# Designing a minibinder for an NAD(P)H:quinone oxidoreductase

The target, an NAD(P)H:quinone oxidoreductase from Gammaproteobacteria: MQGARARLRTVPPVDVVIEQPQPRIPAEGPPYASHEDLRECAGLVLGSPTRFGNMAAPLKHFLDGTSALWVSGALVGKPAAVFTSTQTMHGGQETTLLSMMLPLLHHGMVLVGLPYTEVALNQTTTGGSPYGASHVAGSSAHGRLSDDERTLAQLLGRRVAELAVKLAR

The starting binder, 87 residues long: MAEILFIIPQSPDYVLIQEYDEDDNLIIDLRIPSPDAADSSDVGVLLFALLEAYGVDNAAPGARKRFRIIVTDDDGDEYYVEEYEDN

Backbone model:
């Protein structure tokens, strides 16, 4: 995408009992997200597995700690999108996407969805929604994306990038 | 350059996705939820699809990208490797 670059981050795990401090740097994978990452970004994309129709607790915990950014309006006007995955068709993909949008709206962000002018959205019998990208793992071996799921995810990524470039000018 | 921040939670089971440039330098090293875990979702494969919109456009002309999918368990054993090139 011309003029856009992705920065990938994760969040620390959440323990029921906090007996030792969590490491500041994970042993493997992406680094932990910081509030500076949020201040610097031109757009934000949140992904999470479905947990009872909501985002995973570690992501919610990270977002719960962003009140200073909310007060300063650091995210106001920036585009944002959400994506999720479920095991089953009725595993809560749309409720998770919608609930993930709520903290982004509270931060004053511009939510980016998927339009029905995209044929894949009209045709999909798997994941996909106007609210964001989704994957239904279901009976498909090893979580292979359907062509429609892949098309919609690629489109969502492109739409966020294009809007972020326009708004940064 | 507009920076788009992607945030996903960790998983106890994970897949490493590695991307190399034309000179075999590692430029992406991603840890994503394992597709084989009983209750895991495939958020990582969906993330990979979202990121494909960025990878081609961010490459210099003539650059090649090579993707490797490495499945590593808690003991460090690799069970599943997939590799492809994006030209």
């Amino acid at each position: 995408m011309q003029g856009a670059r992705a920065r990938l981050r994760t969040v620390p795990p959440v323990d029921v009992v906090i007996e030792q401090p969590q490491p500041r740097i994970p042993a493997e994978g992406p680094p932990y997200a910081s509030h500076e990452d949020l201040r610097e970004c031109a757009g934000l994309v949140l992904g999470s597995p479905t947990r009872f129709g909501n985002m995973a607790a570690p992501l919610k915990h990270f977002l719960d700690g962003t009140s200073a950014l909310w007060v300063s309006g650091a995210l106001v006007g920036k585009p944002a999108a959400v994506f999720t995955s479920t095991q089953t068709m009725h595993g809560g993909q749309e409720t998770t996407l919608l609930s993930m949008m709520l903290p982004l709206l509270h931060h004053g962000m511009v939510l980016v969805g998927l339009p029905y002018t995209e044929v894949a959205l009209n045709q999909t019998t798997t994941g996909g929604s106007p609210y964001g990208a989704s994957h239904v793992a279901g009976s498909s071996a090893h979580g292979r994306l359907s062509d429609d799921e892949r098309t919609l995810a690629q489109l969502l990524g492109r739409r966020v990038a294009e809007l972020a470039v326009k708004l940064a000018r | 350059m507009a920076e788009i921040l992607f945030i996903i939670p960790q998983s106890p089971d994970y897949v490493l996705i590695q991307e190399y440039d034309e000179d075999d330098n590692l430029i992406i090293d991603l840890r994503i939820p394992s597709p084989d875990a009983a209750d895991s979702s495939d958020v990582g494969v969906l993330l990979f699809a979202l990121l494909e919109a960025y990878g081609v456009d961010n490459a210099a002309p003539g650059a090649r990208k090579r993707f490797r999918i490495i499945v590593t368990d808690d003991d460090g054993d690799e069970y599943y490797v997939e590799e492809y090139e994006d030209n």

The site is an exposed stretch of the target's β-sheet, with neighboring helices and loops. The binder's first strand lies between target segments R5–R9 and G43–G47, forming backbone hydrogen bonds with both. Its second helix covers target F83, H135, L145 and A153. The structures and binding effects described here, however reasonable they look, are computed, not measured.

Each candidate is compared with the baseline, the best design up to that point.

Candidate 1 makes the changes I8W and A49D, and predicted binding is reduced. Binder I8 had hydrogen-bonded to target R9 and T10 and rested against G47 and F83, while binder A49 grazed the target near L145 and A153. The model now finds no reliable arrangement of the two proteins. A bulky indole or a partly buried charge could be responsible.

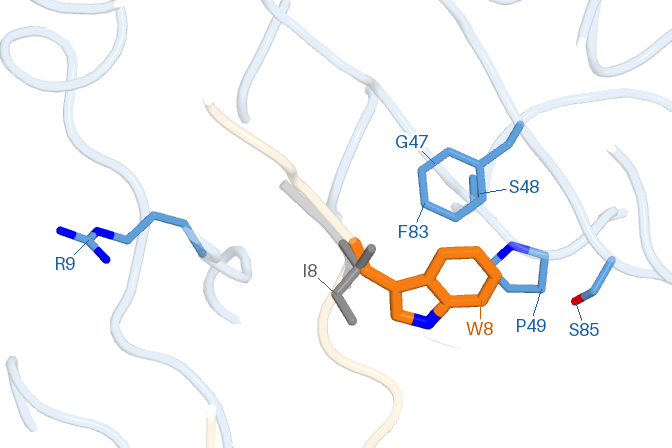
I8W beside target R9, G47 and F83, with the old side chain gray, the new one orange and target residues blue. In every panel, a dashed line is a polar contact in that particular model; the description keeps to bonds found in a majority of the models.

Candidate 2 combines L30I and D42T, leaving predicted binding essentially unchanged. In the third strand, binder I30 keeps the contact with target L8 and adds P30. At the start of the second helix, binder T42 retains hydrogen bonds to target S85 and H135 but loses packing against H135 and G143. The negative charge appears dispensable, and the baseline stands.

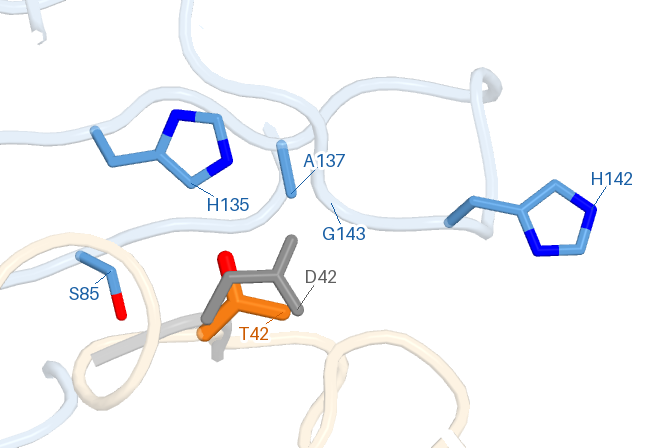
D42T with target S85, H135 and G143.

Candidate 3, with I4Y and Q10I, is less likely to bind, by the model. Binder I4 had paired with target R5 and R7 and nestled against G43, V160 and A161; binder Q10, in the loop after the strand, had touched target T10. No dependable complex emerges, so there are no new contacts to inspect. Tyrosine may fit poorly in the space isoleucine filled.

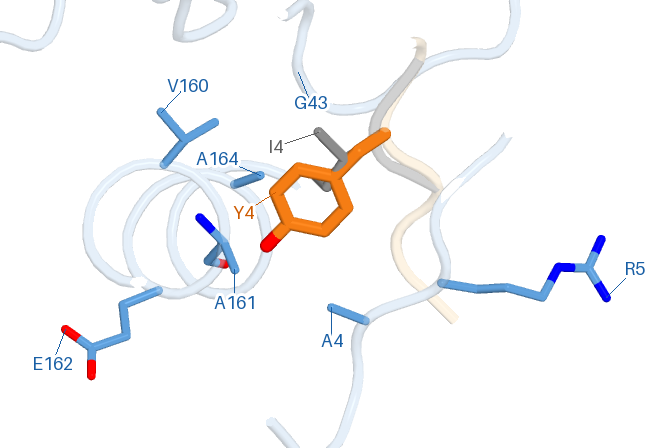
I4Y near target G43, V160 and A161.

Candidate 4 alters the second helix with V45I and L46A, and predicted binding holds steady. The binder repositions: its residue 45 leaves target L145 for G47–P49 and F83–S85, while its shortened residue 46 loses a broad patch including F83, H135 and L145. New contacts may offset the lost ones. Neither change is kept.

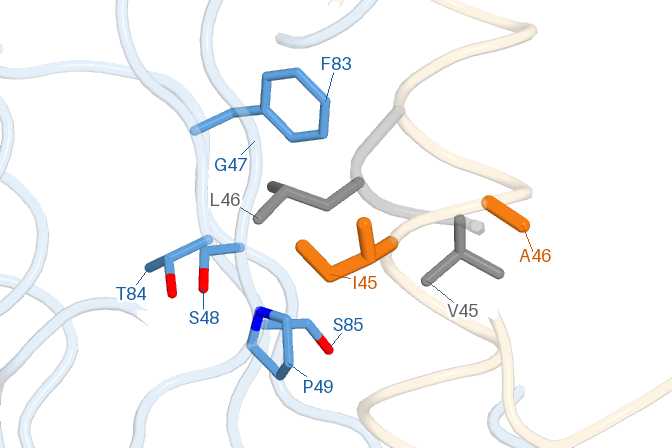
V45I and L46A with target G47–P49 and F83–S85, the old binder overlaid on the new pose.

Candidate 5 pairs Q10I with Y54M, with no real effect on predicted binding. Binder I10 keeps its backbone bond to target T10 and also reaches P30. At the end of the second helix, binder M54 loses target A4, A161 and the hydrogen bond to G157, while the following loop gains backbone bonds to target A6. The baseline remains. Since Q10I is tolerated here, I4Y becomes the likelier cause of candidate 3's result.

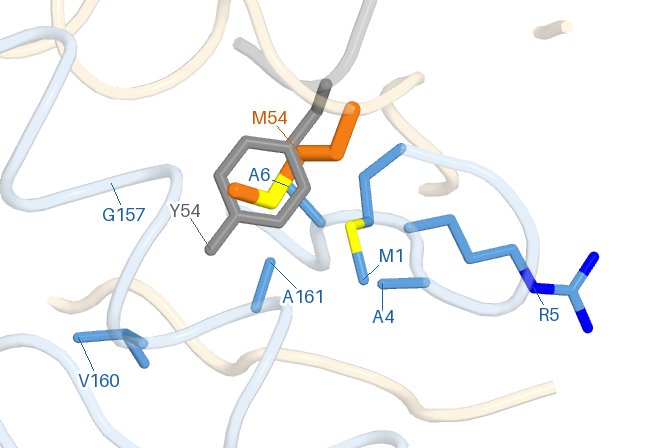
Y54M among target A4–A6, G157 and A161.

Candidate 6 introduces Q18L and L51I, and predicted binding is greatly improved. In the second strand, binder Q18 had no consistent contact, whereas L18 lies against target L8 and P30. In the second helix, binder I51 settles onto target A6, which leucine only brushed. Covering these nonpolar groups plausibly helps, though the credit cannot be divided. This becomes the baseline.

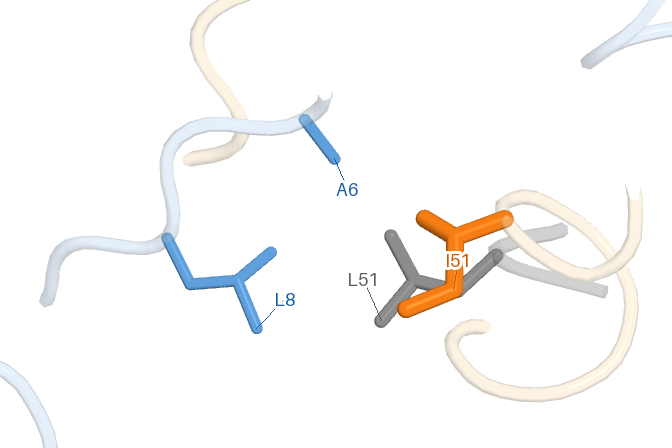
L51I next to target A6 and L8.

Candidate 7 adds V15T and V56I, and is more likely to bind, by the model. Binder T15, in the second strand, touches target E28 as valine did; its hydroxyl may better suit a charged neighbor. Binder loop residue I56 skims target A6 as well as R5. Such small differences do not clearly explain the gain. Both changes join the baseline.

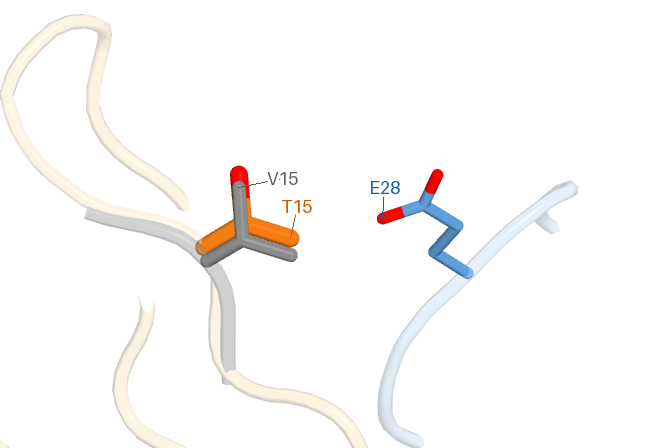
V15T beside target E28.

Candidate 8 carries E3K and I4Q, and predicted binding is reduced. Binder E3 loses its salt bridge to target R7, and binder position 4 loses its packing on target G43 and V160. Both lose their backbone pairing as the binder shifts. Lysine near arginines and an amide in a nonpolar pocket are both plausible liabilities.

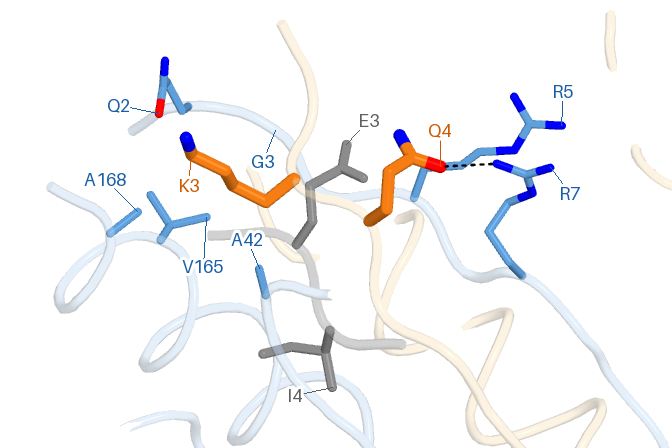
I4Q and E3K near target R5, R7 and A42, the old binder overlaid on the new pose.

Candidate 9 tests I4D and L50N, and predicted binding falls sharply. In a shifted complex, binder D4 forms a salt bridge with target R7 but gives up the original strand pairing and the V160 contact. Binder L50 had covered target F83, A153 and L156; N50 merely grazes G157. The salt bridge apparently cannot repay the loss of two hydrophobic anchors.

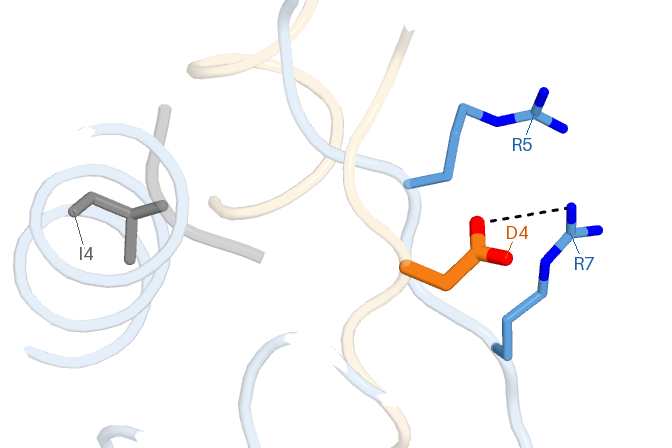
I4D with target R5 and R7, the old binder overlaid on the new pose.

Candidate 10, bearing F6H and L50Y, is much less likely to bind, by the model. Binder H6 keeps the first strand's bonds to target R7 and R9 and its contacts with L8 and V45, but loses A6. The binder moves, and its Y50 finds no lasting contact. Both rings bring polar atoms to nonpolar surfaces, and either may be costly.

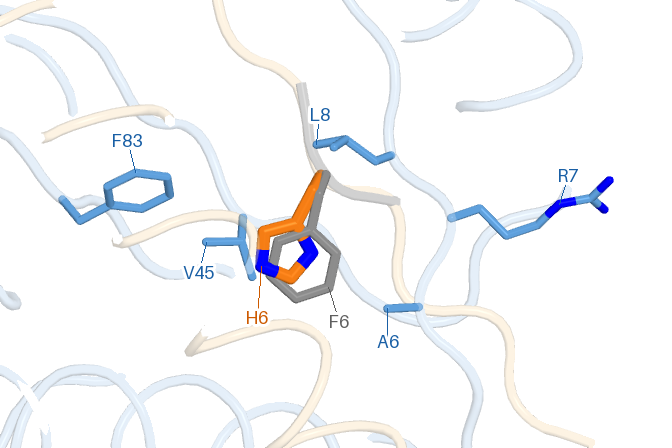
F6H among target A6, L8 and V45.

Candidate 11 makes the changes P12G and L18H, which reduce predicted binding. Binder loop position 12 has no persistent contact before or after, and binder H18 still touches target L8 and P30. The contacts thus explain little. Histidine may suit this patch less well than leucine, or glycine may loosen the loop.

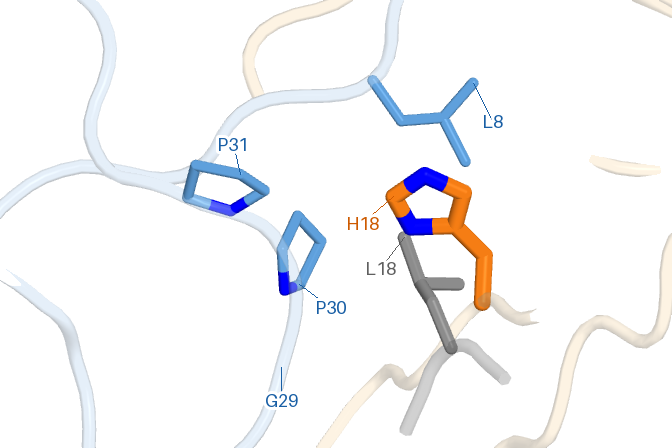
L18H beside target L8 and P30.

Candidate 12 brings L16I and L46F, and predicted binding is about the same. In the second strand, binder I16 turns glancing contacts into packing on target L8, G29 and P30. Binder F46 leaves the target's F83, H135 and L145 as the pose adjusts. As in candidate 4, leucine seems replaceable here when the binder can resettle. The baseline is retained.

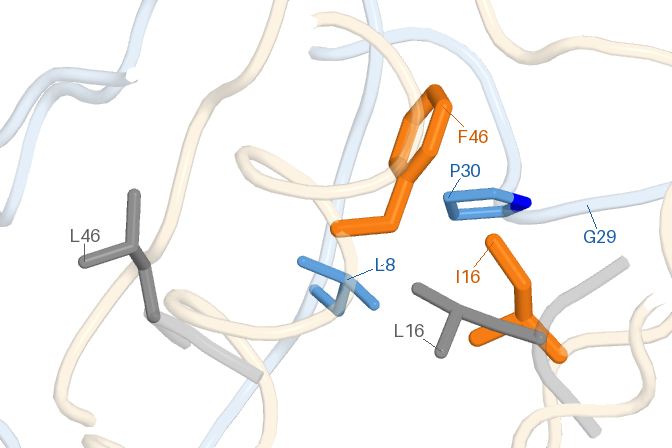
L46F and L16I with target L8, G29 and P30, the old binder overlaid on the new pose.

Candidate 13 combines F6Y and L26Q, and predicted binding is greatly reduced. Binder Y6 keeps all of phenylalanine's contacts and adds target F83, while binder Q26, in the third strand, loses a faint touch on target L8. These contacts do not account for the drop. A buried hydroxyl without a partner is one possibility; a disturbed binder core is another.

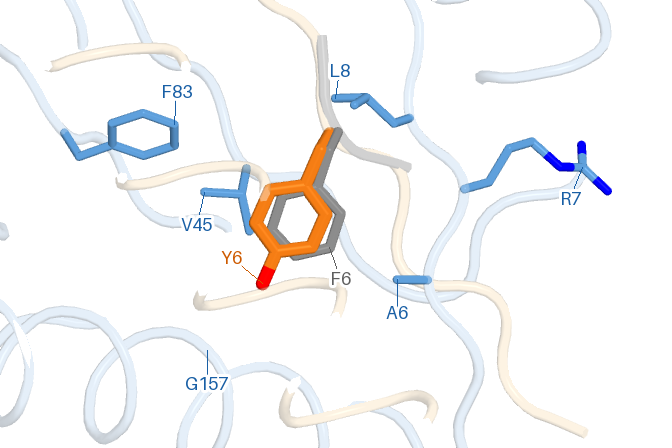
F6Y surrounded by target A6, L8, V45 and F83.

Candidate 14 has L5M and L26V, and by the model is about as likely to bind as the baseline, which stays. Binder M5 preserves the backbone bonds to target G43 and V45 and the packing on L38 and L44, trading R7 and C41 for A33. A flexible hydrophobic chain seems acceptable here. Binder V26 also loses target L8, so that loss alone is unlikely to explain candidate 13.

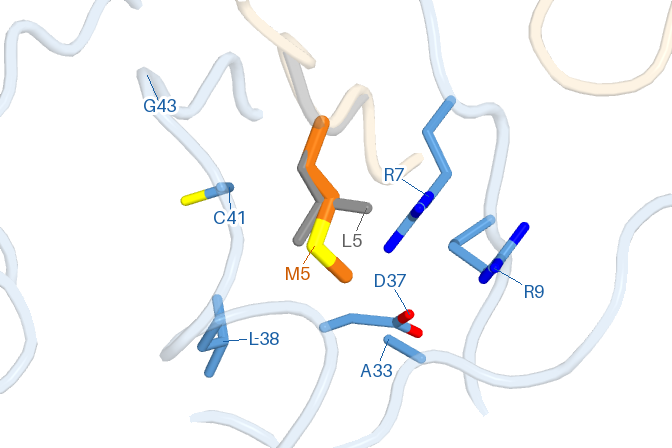
L5M near target R9, A33, D37 and L38.

Candidate 15 pairs P9W with L50Y, and predicted binding drops steeply. Just past the first strand, binder P9 had fitted against target S48, A56 and L59. Tryptophan keeps A56, reaches P49 and P58, and forms a backbone bond to G47 in a displaced pose. Binder Y50 again abandons target F83, A153 and L156, this time for L8. Its recurrence casts suspicion on L50Y, although it is never tested alone.

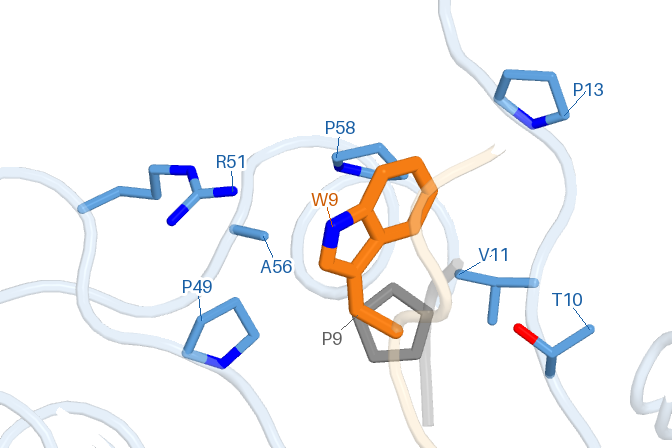
P9W with target P49, A56 and P58.

Candidate 16 introduces M1V and D42Q, and predicted binding is effectively unchanged. At the binder's N-terminus, V1 keeps target A4 and R5 but loses G3. Binder Q42 only skims target H135, which aspartate had rested against. Both positions appear permissive, and the baseline stays.

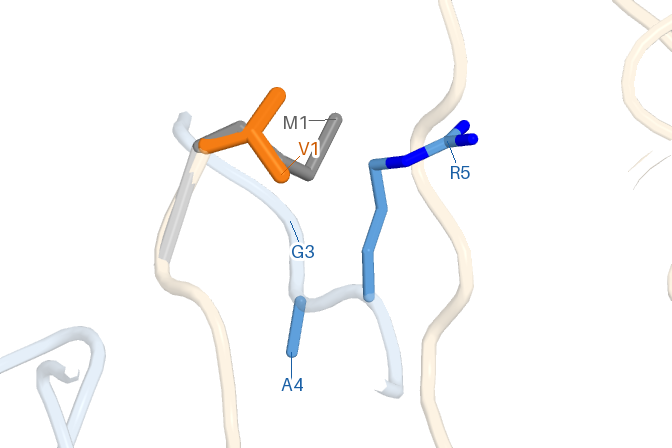
M1V beside target G3, A4 and R5.

Candidate 17 makes the changes V43A and F48M in the second helix, and predicted binding is improved. Binder position 43 gives up target S48, P49, F83 and S85. As the pose shifts, binder position 48, previously without a stable contact, reaches target F83, A133–H135, L145 and A153. The smaller alanine may let the helix resettle so that flexible methionine fills this patch, but the two effects cannot be separated. Both changes are kept.

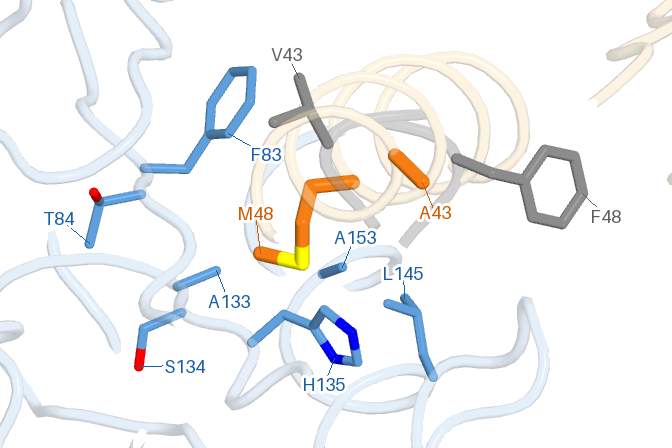
F48M and V43A with target F83, H135, L145 and A153, the old binder overlaid on the new pose.

The best design overall is candidate 17, which carries V15T, Q18L, V43A, F48M, L51I and V56I. Its modelled interface is confident, and its predicted binding is greatly improved over the start.

Final sequence: MAEILFIIPQSPDYTLILEYDEDDNLIIDLRIPSPDAADSSDAGVLLMALIEAYGIDNAAPGARKRFRIIVTDDDGDEYYVEEYEDN

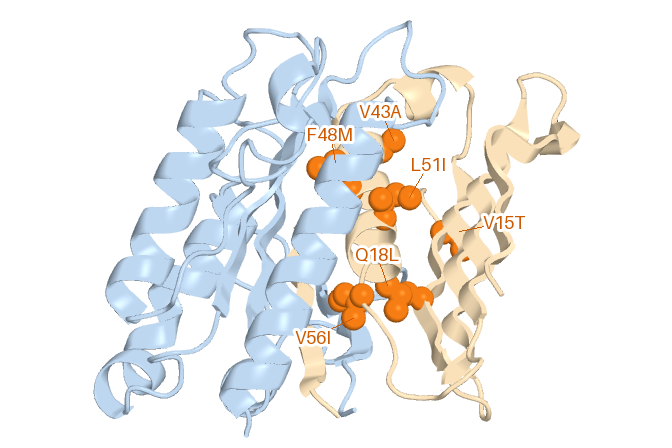
The final complex, with the target pale blue, the binder pale orange and side chains that differ from the start as orange spheres.

The predictions favor, first, a binder strand paired with target R5–R9 and G43–G47. Its side chains are hydrophobic: isoleucine at binder positions 4, 7 and 8, leucine or methionine at 5, and phenylalanine at 6. Binder E3 supplies a salt bridge to target R7, and compact P9 follows the strand.

They also favor nonpolar cover on either side. Target L8 and P30 take a leucine from the binder's second strand, L18 at first and L16 in the final pose. In that pose, binder M48 covers the target's F83 and H135 patch, I51 lies against target L145 and A153, and I56 against target A6 and A161. Binder positions 1, 10, 42 and 46 tolerate the alternatives tried.

The predictions disfavor polar or aromatic replacements at binder positions 4 and 50, polar rings at 6, and tryptophan at 8 or 9. Each of these comes paired with another change, so the warnings are inferences. In these models, extra contacts or a new salt bridge do not make up for poorly matched chemistry in the hydrophobic center of the site.